# Substitutions in a minibinder against a Streptomycetaceae transcriptional regulator

The target was a transcriptional regulator from Streptomycetaceae, or possibly one domain of it.

Target sequence: MAATPSVPELRRTRFARRLPAELSELAGPARGHVDLPLHLAWSGLTRFDLDRPRLRMSCYRIVLAEGQHDDLVHYLNQELLTAMWPVLRTLISRDIRDVWENAFDELAPDAQAAA

Starting minibinder: SSMKKEYYKFKKFVAKQGGPTDLFDIAIILFLYLKNGGKLPDQEIVEEFLMSDVNVEFLKVAEEFMIKNENADLSDEEFDDLLLDKVLEFLEKQ

Folding the sequences together gives this model.
């Protein structure tokens, strides 16, 4: 029985609080250009073309890594996230990956590995 | 490696600015910062890198490490430290 949460457990708790209750709440654009706010786009690249897979992947990594609840809902699309997840899960921290996979059966490794 | 020492210095610097916390983002921006003469890259430089084959290979190195070590008996800190070694070793050769 853990008496005090470790630093990784605290991080995972903070990430978990950001998540929507259901993936269907992720209502972000499925295509075209997206403009990320400066608090997410610290590198200076704020505009991402979602029709270009390499830019879309970077956009999604940034939003997953740095976004708060409202950022996730506003910028991530349910169908895109689910389709991209087999690759995204290898390109984000284990803390973020585990939190999302524990929260949503659609993202669990068995669900993603089907065919 | 010398880039690893630069990584930790850069991580502290960007943290003070409210910048990224993700290992990959920090590593990419550090790489571009060093290639840009010690100045943060503008939007065109970042976009060009994100579209580049170098970025594709960078992500493959990270992906292969993550998959190979998914079940390793490593703490998150140990895992990230080894992952960092791997990706910085790649970037140093570019």
């Amino acid at each position: 029985m853990a008496a005090t949460p470790s630093v990784p457990e605290l991080r995972r708790t903070r990430f978990a609080r950001r998540l929507p209750a259901e993936l269907s709440e992720l209502a972000g654009p499925a295509r075209g250009h997206v403009d990320l706010p400066l608090h997410l786009a610290w590198s200076g690249l704020t505009r991402f073309d979602l029709d270009r897979p390499r830019l879309r992947m970077s956009c999604y990594r940034i939003v997953l890594a740095e976004g708060q609840h409202d950022d996730l809902v506003h910028y991530l699309n349910q169908e895109l996230l689910t389709a991209m997840w087999p690759v995204l899960r290898t390109l984000i921290s284990r803390d973020i990956r585990d939190v999302w996979e524990n929260a949503f059966d659609e993202l669990a490794p068995d669900a993603q590995a089907a065919a | 490696s010398s880039m690893k020492k630069e990584y930790y210095k850069f991580k502290k610097f960007v943290a003070k600015q409210g910048g990224p916390t993700d290992l990959f983002d920090i590593a990419i921006i550090l790489f571009l910062y060093l290639k840009n003469g010690g100045k943060l890259p503008d939007q065109e430089i970042v976009e060009e890198f994100l579209m580049s084959d170098v970025n594709v290979e960078f992500l493959k190195v990270a992906e292969e490490f993550m998959i190979k070590n998914e079940n390793a008996d490593l703490s998150d800190e140990e895992f990230d430290d080894l992952l960092l070694d791997k990706v910085l070793e790649f970037l140093e050769k570019q």

All structures, and all gains, losses and neutral effects on binding, were computed rather than measured.

## E to Q at position 63

Binder E63, in helix 4, rested against target T90 and was replaced with Q. The variant was predicted to bind about as strongly as the parent, meaning the best design so far. Q63 kept that packing and added a hydrogen bond to T90, while binder I67 lost touch with T90. The substitution was not retained.

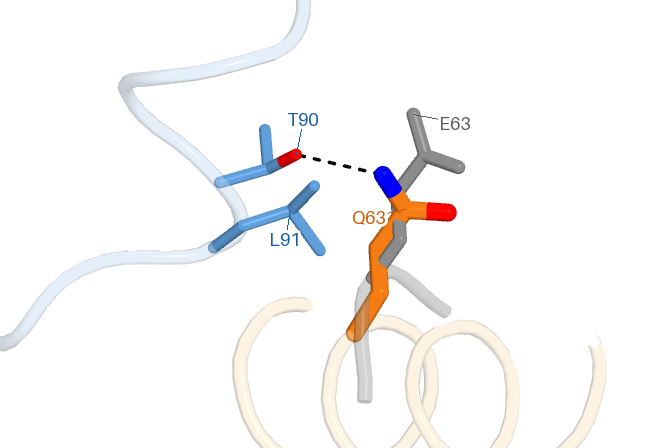
E (gray) to Q (orange) at binder position 63, with target T90 and L91 in blue. Only one of the repeated predictions is pictured each time, with dashes for its possible hydrogen bonds; some don't hold up in repeat predictions, and the text doesn't count them.

## S to Y at position 75

Binder S75, a loop residue with a backbone hydrogen bond to target R94, was changed to Y. Against the target, this form was predicted to perform far worse than the parent, and it was dropped. It could not be placed reliably on the target, possibly because the site lacked room for an aromatic ring.

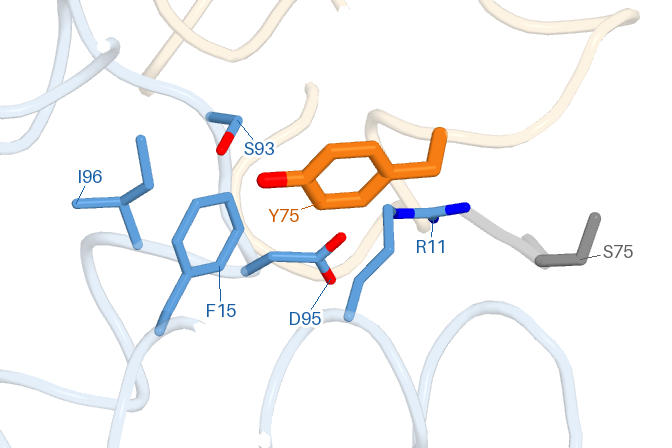
S to Y at position 75, overlaid on the parent's pose, with target R11, F15, S93, D95 and I96.

## I to Y at position 67

Binder I67, another helix 4 contact with target T90, became Y. With this substitution, predicted binding stayed flat, and the parent was kept. Y67 made no lasting contact, suggesting that this packing was dispensable. Elsewhere, binder V14 reached target W42, and binder L74 gained a backbone hydrogen bond to target R94.

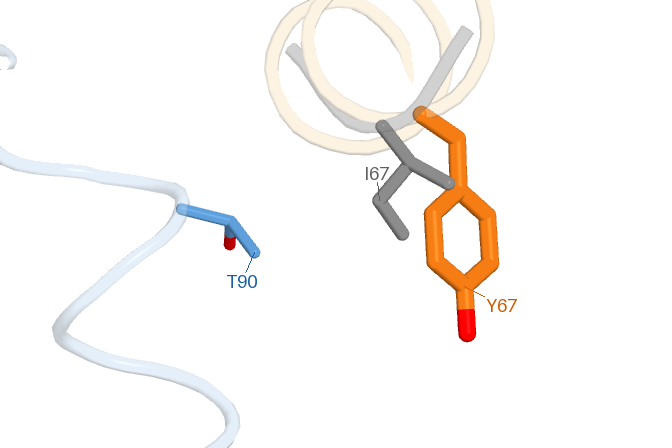
I to Y at position 67, with target T90.

## M to T at position 66

Binder M66, which also lay against target T90 from helix 4, was replaced with T. The substitution was estimated to boost binding greatly, and the variant became the parent. T66 preserved the packing and hydrogen-bonded to the T90 backbone. A short side chain with a hydroxyl probably suited this accessible backbone better than long, flexible methionine. Hydrogen bonds also appeared from binder D25 and L74 to target W42 and R94, respectively.

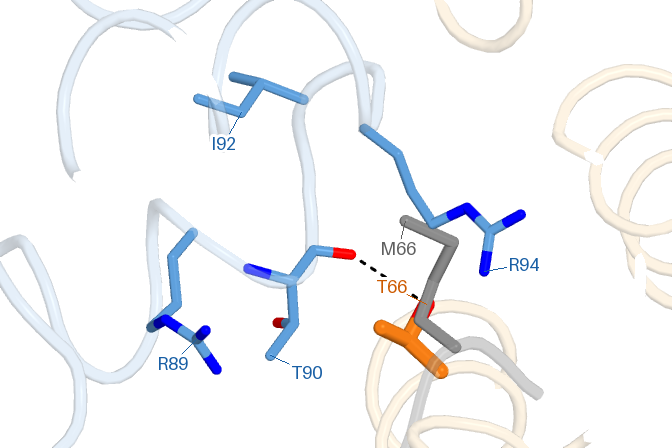
M to T at position 66, with target R89, T90, I92 and R94.

## D to E at position 76

Binder D76, in helix 5, formed salt bridges with target R12 and R94 and was lengthened to E. In the predictions, the variant seemed to bind less strongly than the parent, and it was discarded. Both bridges survived, but hydrogen bonds from binder D25 to target W42, and from binder L74 and S75 to target R94, disappeared. The extra methylene may have disturbed the local spacing.

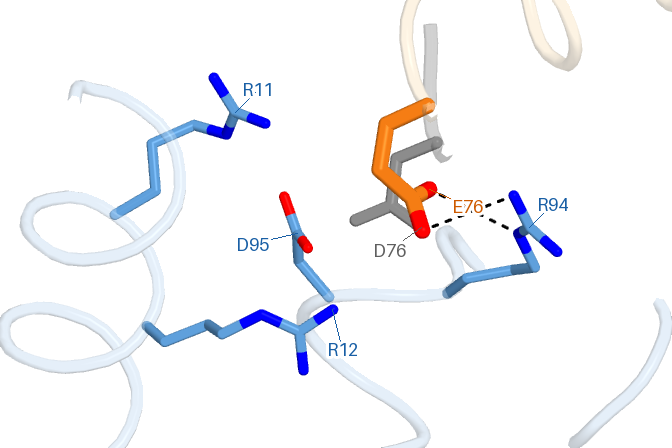
D to E at position 76, with target R11, R12, R94 and D95.

## F to Y at position 79

Binder F79, in helix 5, leaned on target R94 and was changed to Y. This form's computed performance was on a par with the parent's, and it was not adopted. The ring stayed on R94 and gained a hydrogen bond to target R97, perhaps offset by the lost bond between binder D25 and target W42.

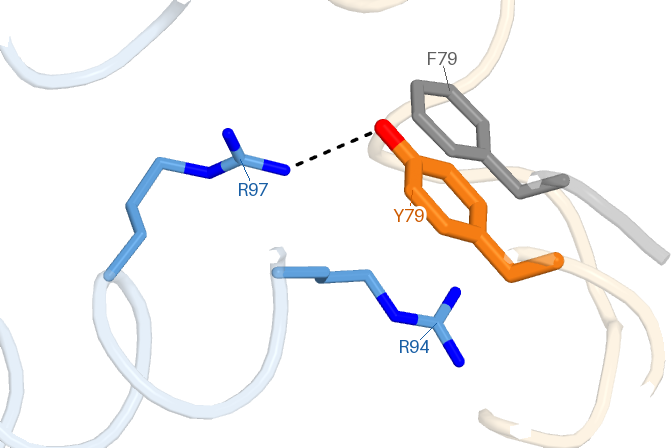
F to Y at position 79, with target R94 and R97.

## E to K at position 47

Binder E47, in helix 3, touched target L45 and was switched to K. Predicted binding went up, and the substitution was carried forward alongside T66. K47 still touched only L45, while binder E70 lost a salt bridge to target R97, and binder L74 and S75 lost their bonds to target R94. The contacts did not explain the gain.

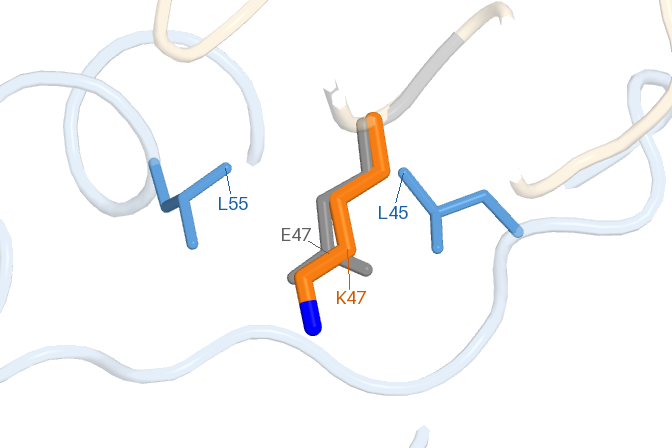
E to K at position 47, with target L45 and L55.

## I to M at position 29

Binder I29, in helix 2, sat against target W42 and became M. The substitution was estimated to leave binding essentially unchanged and was not kept. M29 also met W42, suggesting that either hydrophobic side chain could cover the indole ring.

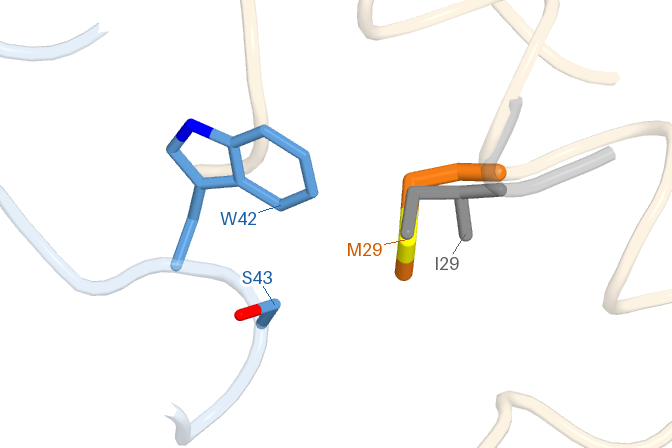
I to M at position 29, with target W42 and S43.

## E to S at position 63

Binder E63, still resting on target T90, was shortened to S. The modelled variant appeared to bind about as strongly as the parent, which remained in place. S63 exchanged packing for a hydrogen bond to T90, and binder I67 regained contact with that residue, apparently an even trade.

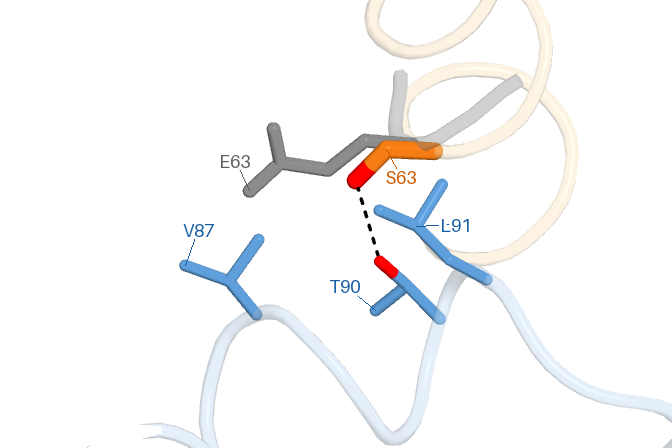
E to S at position 63, with target V87, T90 and L91.

## S to W at position 75

Binder S75, which only grazed target R94 in this parent, was replaced with W. This form fared far worse than the parent in the predictions and was rejected. As with tyrosine, no dependable bound arrangement emerged. Since serine had little contact to lose, added bulk was the likelier cause.

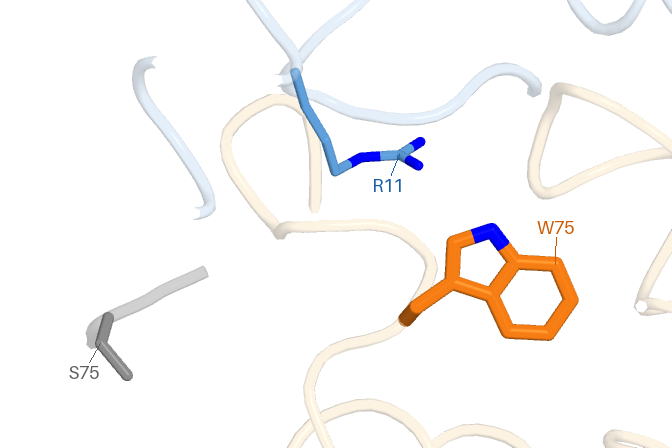
S to W at position 75, overlaid on the parent's pose, with target R11.

## F to L at position 24

Binder F24, in helix 2, packed against target R61 and L91 and was changed to L. Predicted binding rose, and L24 joined K47 and T66 in the parent. Leucine kept both contacts, and the backbone hydrogen bonds from binder L74 and S75 to target R94 returned. The smaller hydrophobic side chain may have let the surfaces settle together more easily.

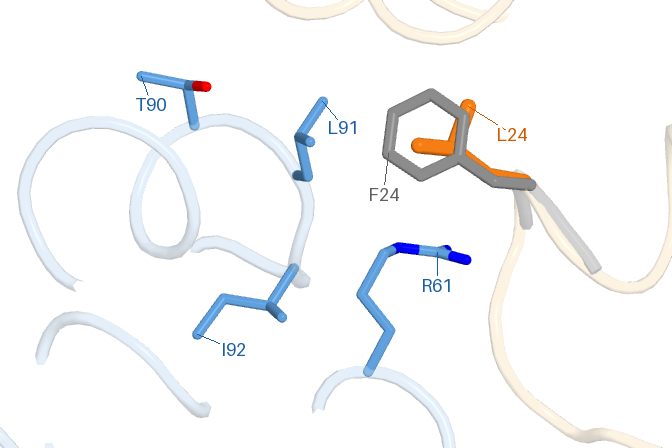
F to L at position 24, with target R61, T90, L91 and I92.

## L to W at position 74

Binder L74, a loop residue with a backbone hydrogen bond to target R94, became W. The calculations indicated little change in binding, so the parent stood. W74 had no persistent target contact, binder S75 lost its bond to R94, and binder E70 lost its salt bridge to target R89. These loop interactions therefore seemed to contribute little.

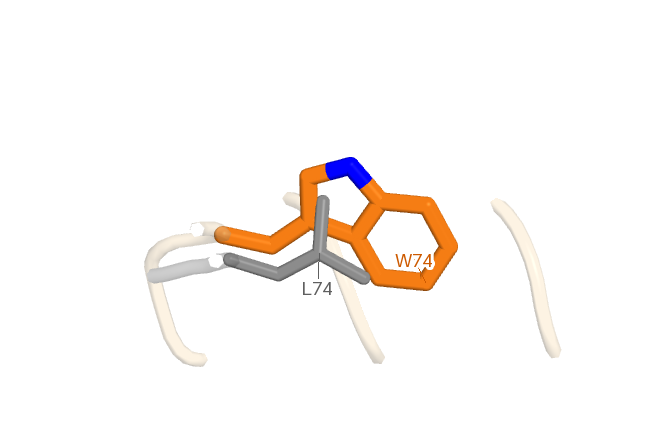
L to W at position 74, with no target residue near enough to be drawn.

## Q to K at position 43

Binder Q43, in helix 3, lay across target loop residues G44 and L45 and was replaced with K. The variant was predicted to bind about as well as the parent and was set aside. K43 made the same contacts, which probably depended more on the side chain's methylene groups than on its tip.

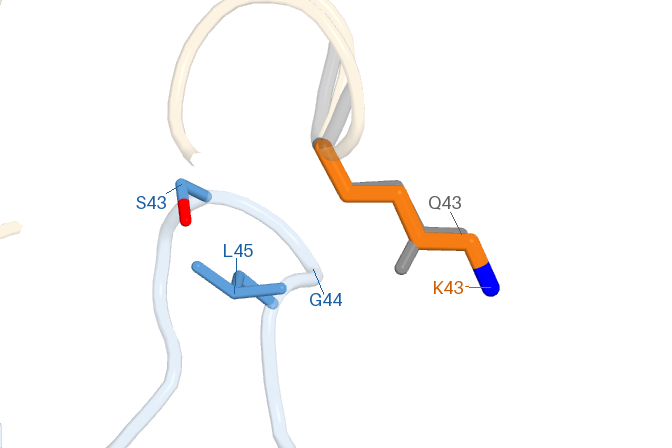
Q to K at position 43, with target S43, G44 and L45.

## T to E at position 21

Binder T21, a loop residue that touched target E66 and made both backbone and side-chain hydrogen bonds to it, was changed to E. This form's predicted performance roughly matched the parent's, and T21 was kept. E21 retained only the backbone bond to E66 but gained a salt bridge with target R14, which may have compensated.

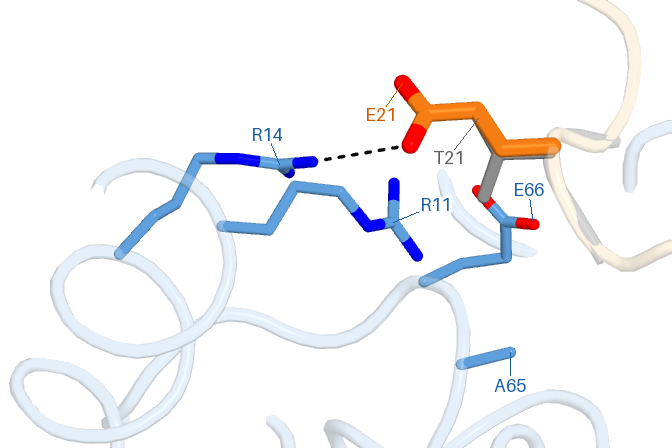
T to E at position 21, with target R11, R14, A65 and E66.

## E to T at position 63

Binder E63, in contact with target T90, was replaced with T. Computed binding held level, and the parent was unchanged. T63 both packed against T90 and hydrogen-bonded to it. As with Q and S, the new bond brought no clear benefit, perhaps because it merely replaced one with water.

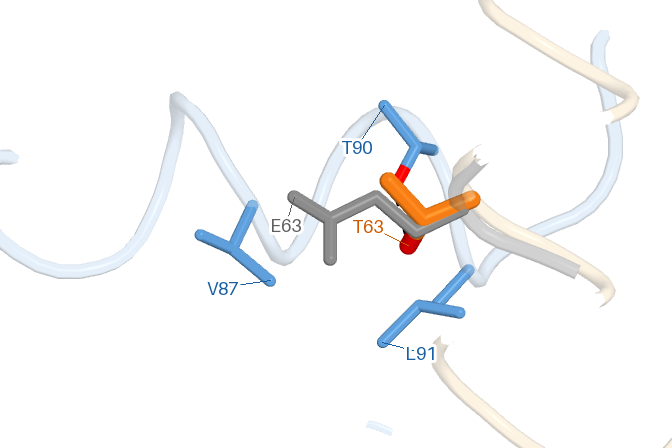
T in place of E at position 63, with target V87, T90 and L91.

## D to N at position 22

Binder D22, a loop residue that formed a salt bridge with target R61 and touched target A65, became N. Removing the charge was estimated to have little effect on binding, and the substitution was not retained. N22 hydrogen-bonded to R61, stayed on A65 and added a backbone hydrogen bond to target E66, plausibly making up for the bridge.

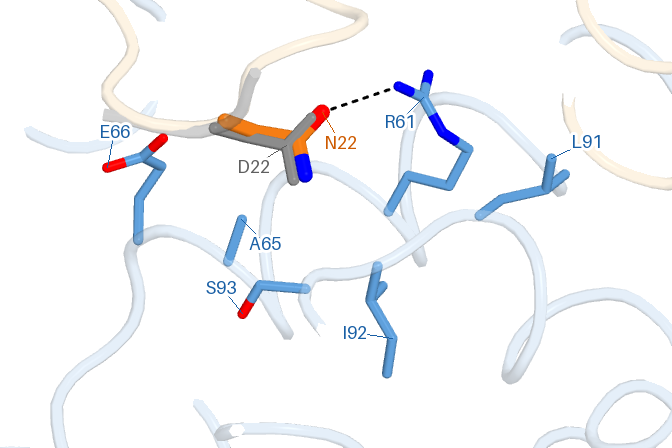
D to N at position 22, with target R61, A65, E66, L91, I92 and S93.

## E to W at position 77

Binder E77, in helix 5, had no stable target contact and was replaced with W. The variant was predicted to bind far less strongly than the parent and was discarded. W77 likewise found no steady partner, but the binder shifted, and its T21, D25 and V46 lost packing against target E66, W42 and S43, respectively. The added bulk or lost charge presumably acted indirectly.

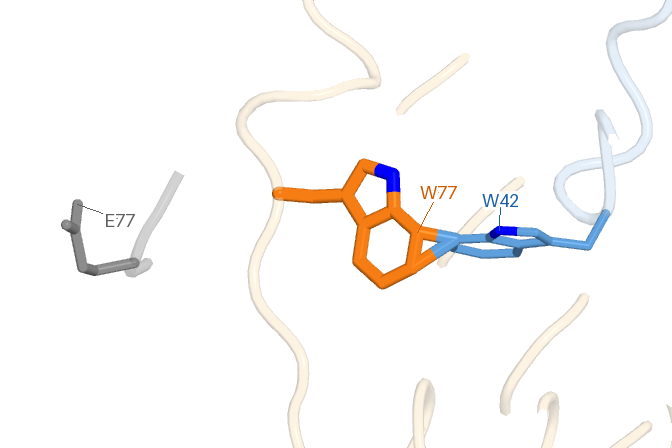
E to W at position 77, with the parent overlaid on the variant's pose and target W42 drawn.

## The final design and what the predictions favored

The highest-ranked variant combined F to L at position 24, E to K at position 47 and M to T at position 66. Its interface was modelled with confidence, and its predicted binding was far better than the starting design's.

Final sequence: SSMKKEYYKFKKFVAKQGGPTDLLDIAIILFLYLKNGGKLPDQEIVKEFLMSDVNVEFLKVAEEFTIKNENADLSDEEFDDLLLDKVLEFLEKQ

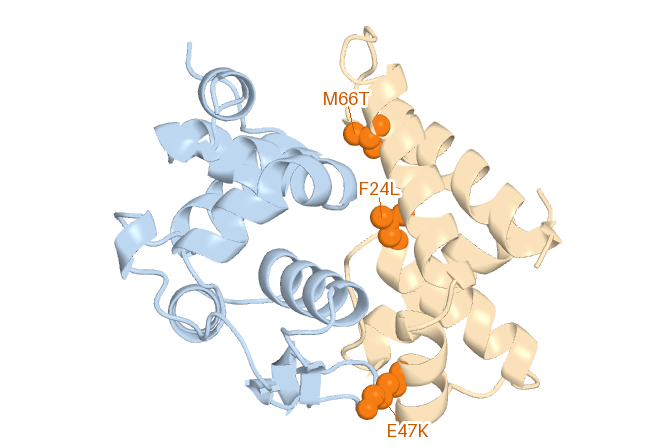
The final complex, with the target in pale blue, the binder in pale orange and the substituted side chains as orange spheres.

In the modelled interface, binder P20, D25 and I29 covered target W42, helix 3 lay along target S43 to L45, and binder L24 and L59 met target L91. Acidic residues paired with arginines: binder D22 and D25 with target R61, binder D53 with target R54, and binder D76 with target R12 and R94. Several of these positions were never varied, so their individual importance remained unknown.

On the binder, the predictions favored a small, hydrogen-bonding threonine at position 66, leucine over phenylalanine at 24, the shorter acid at 76 and, for unclear reasons, lysine at 47. They tolerated the substitutions tried at 21, 22, 29, 43, 63, 67, 74 and 79, where an added hydrogen bond did not by itself bring a gain. They argued most strongly against large aromatic residues at 75 and tryptophan at 77, favoring the small serine and the charged glutamate already there.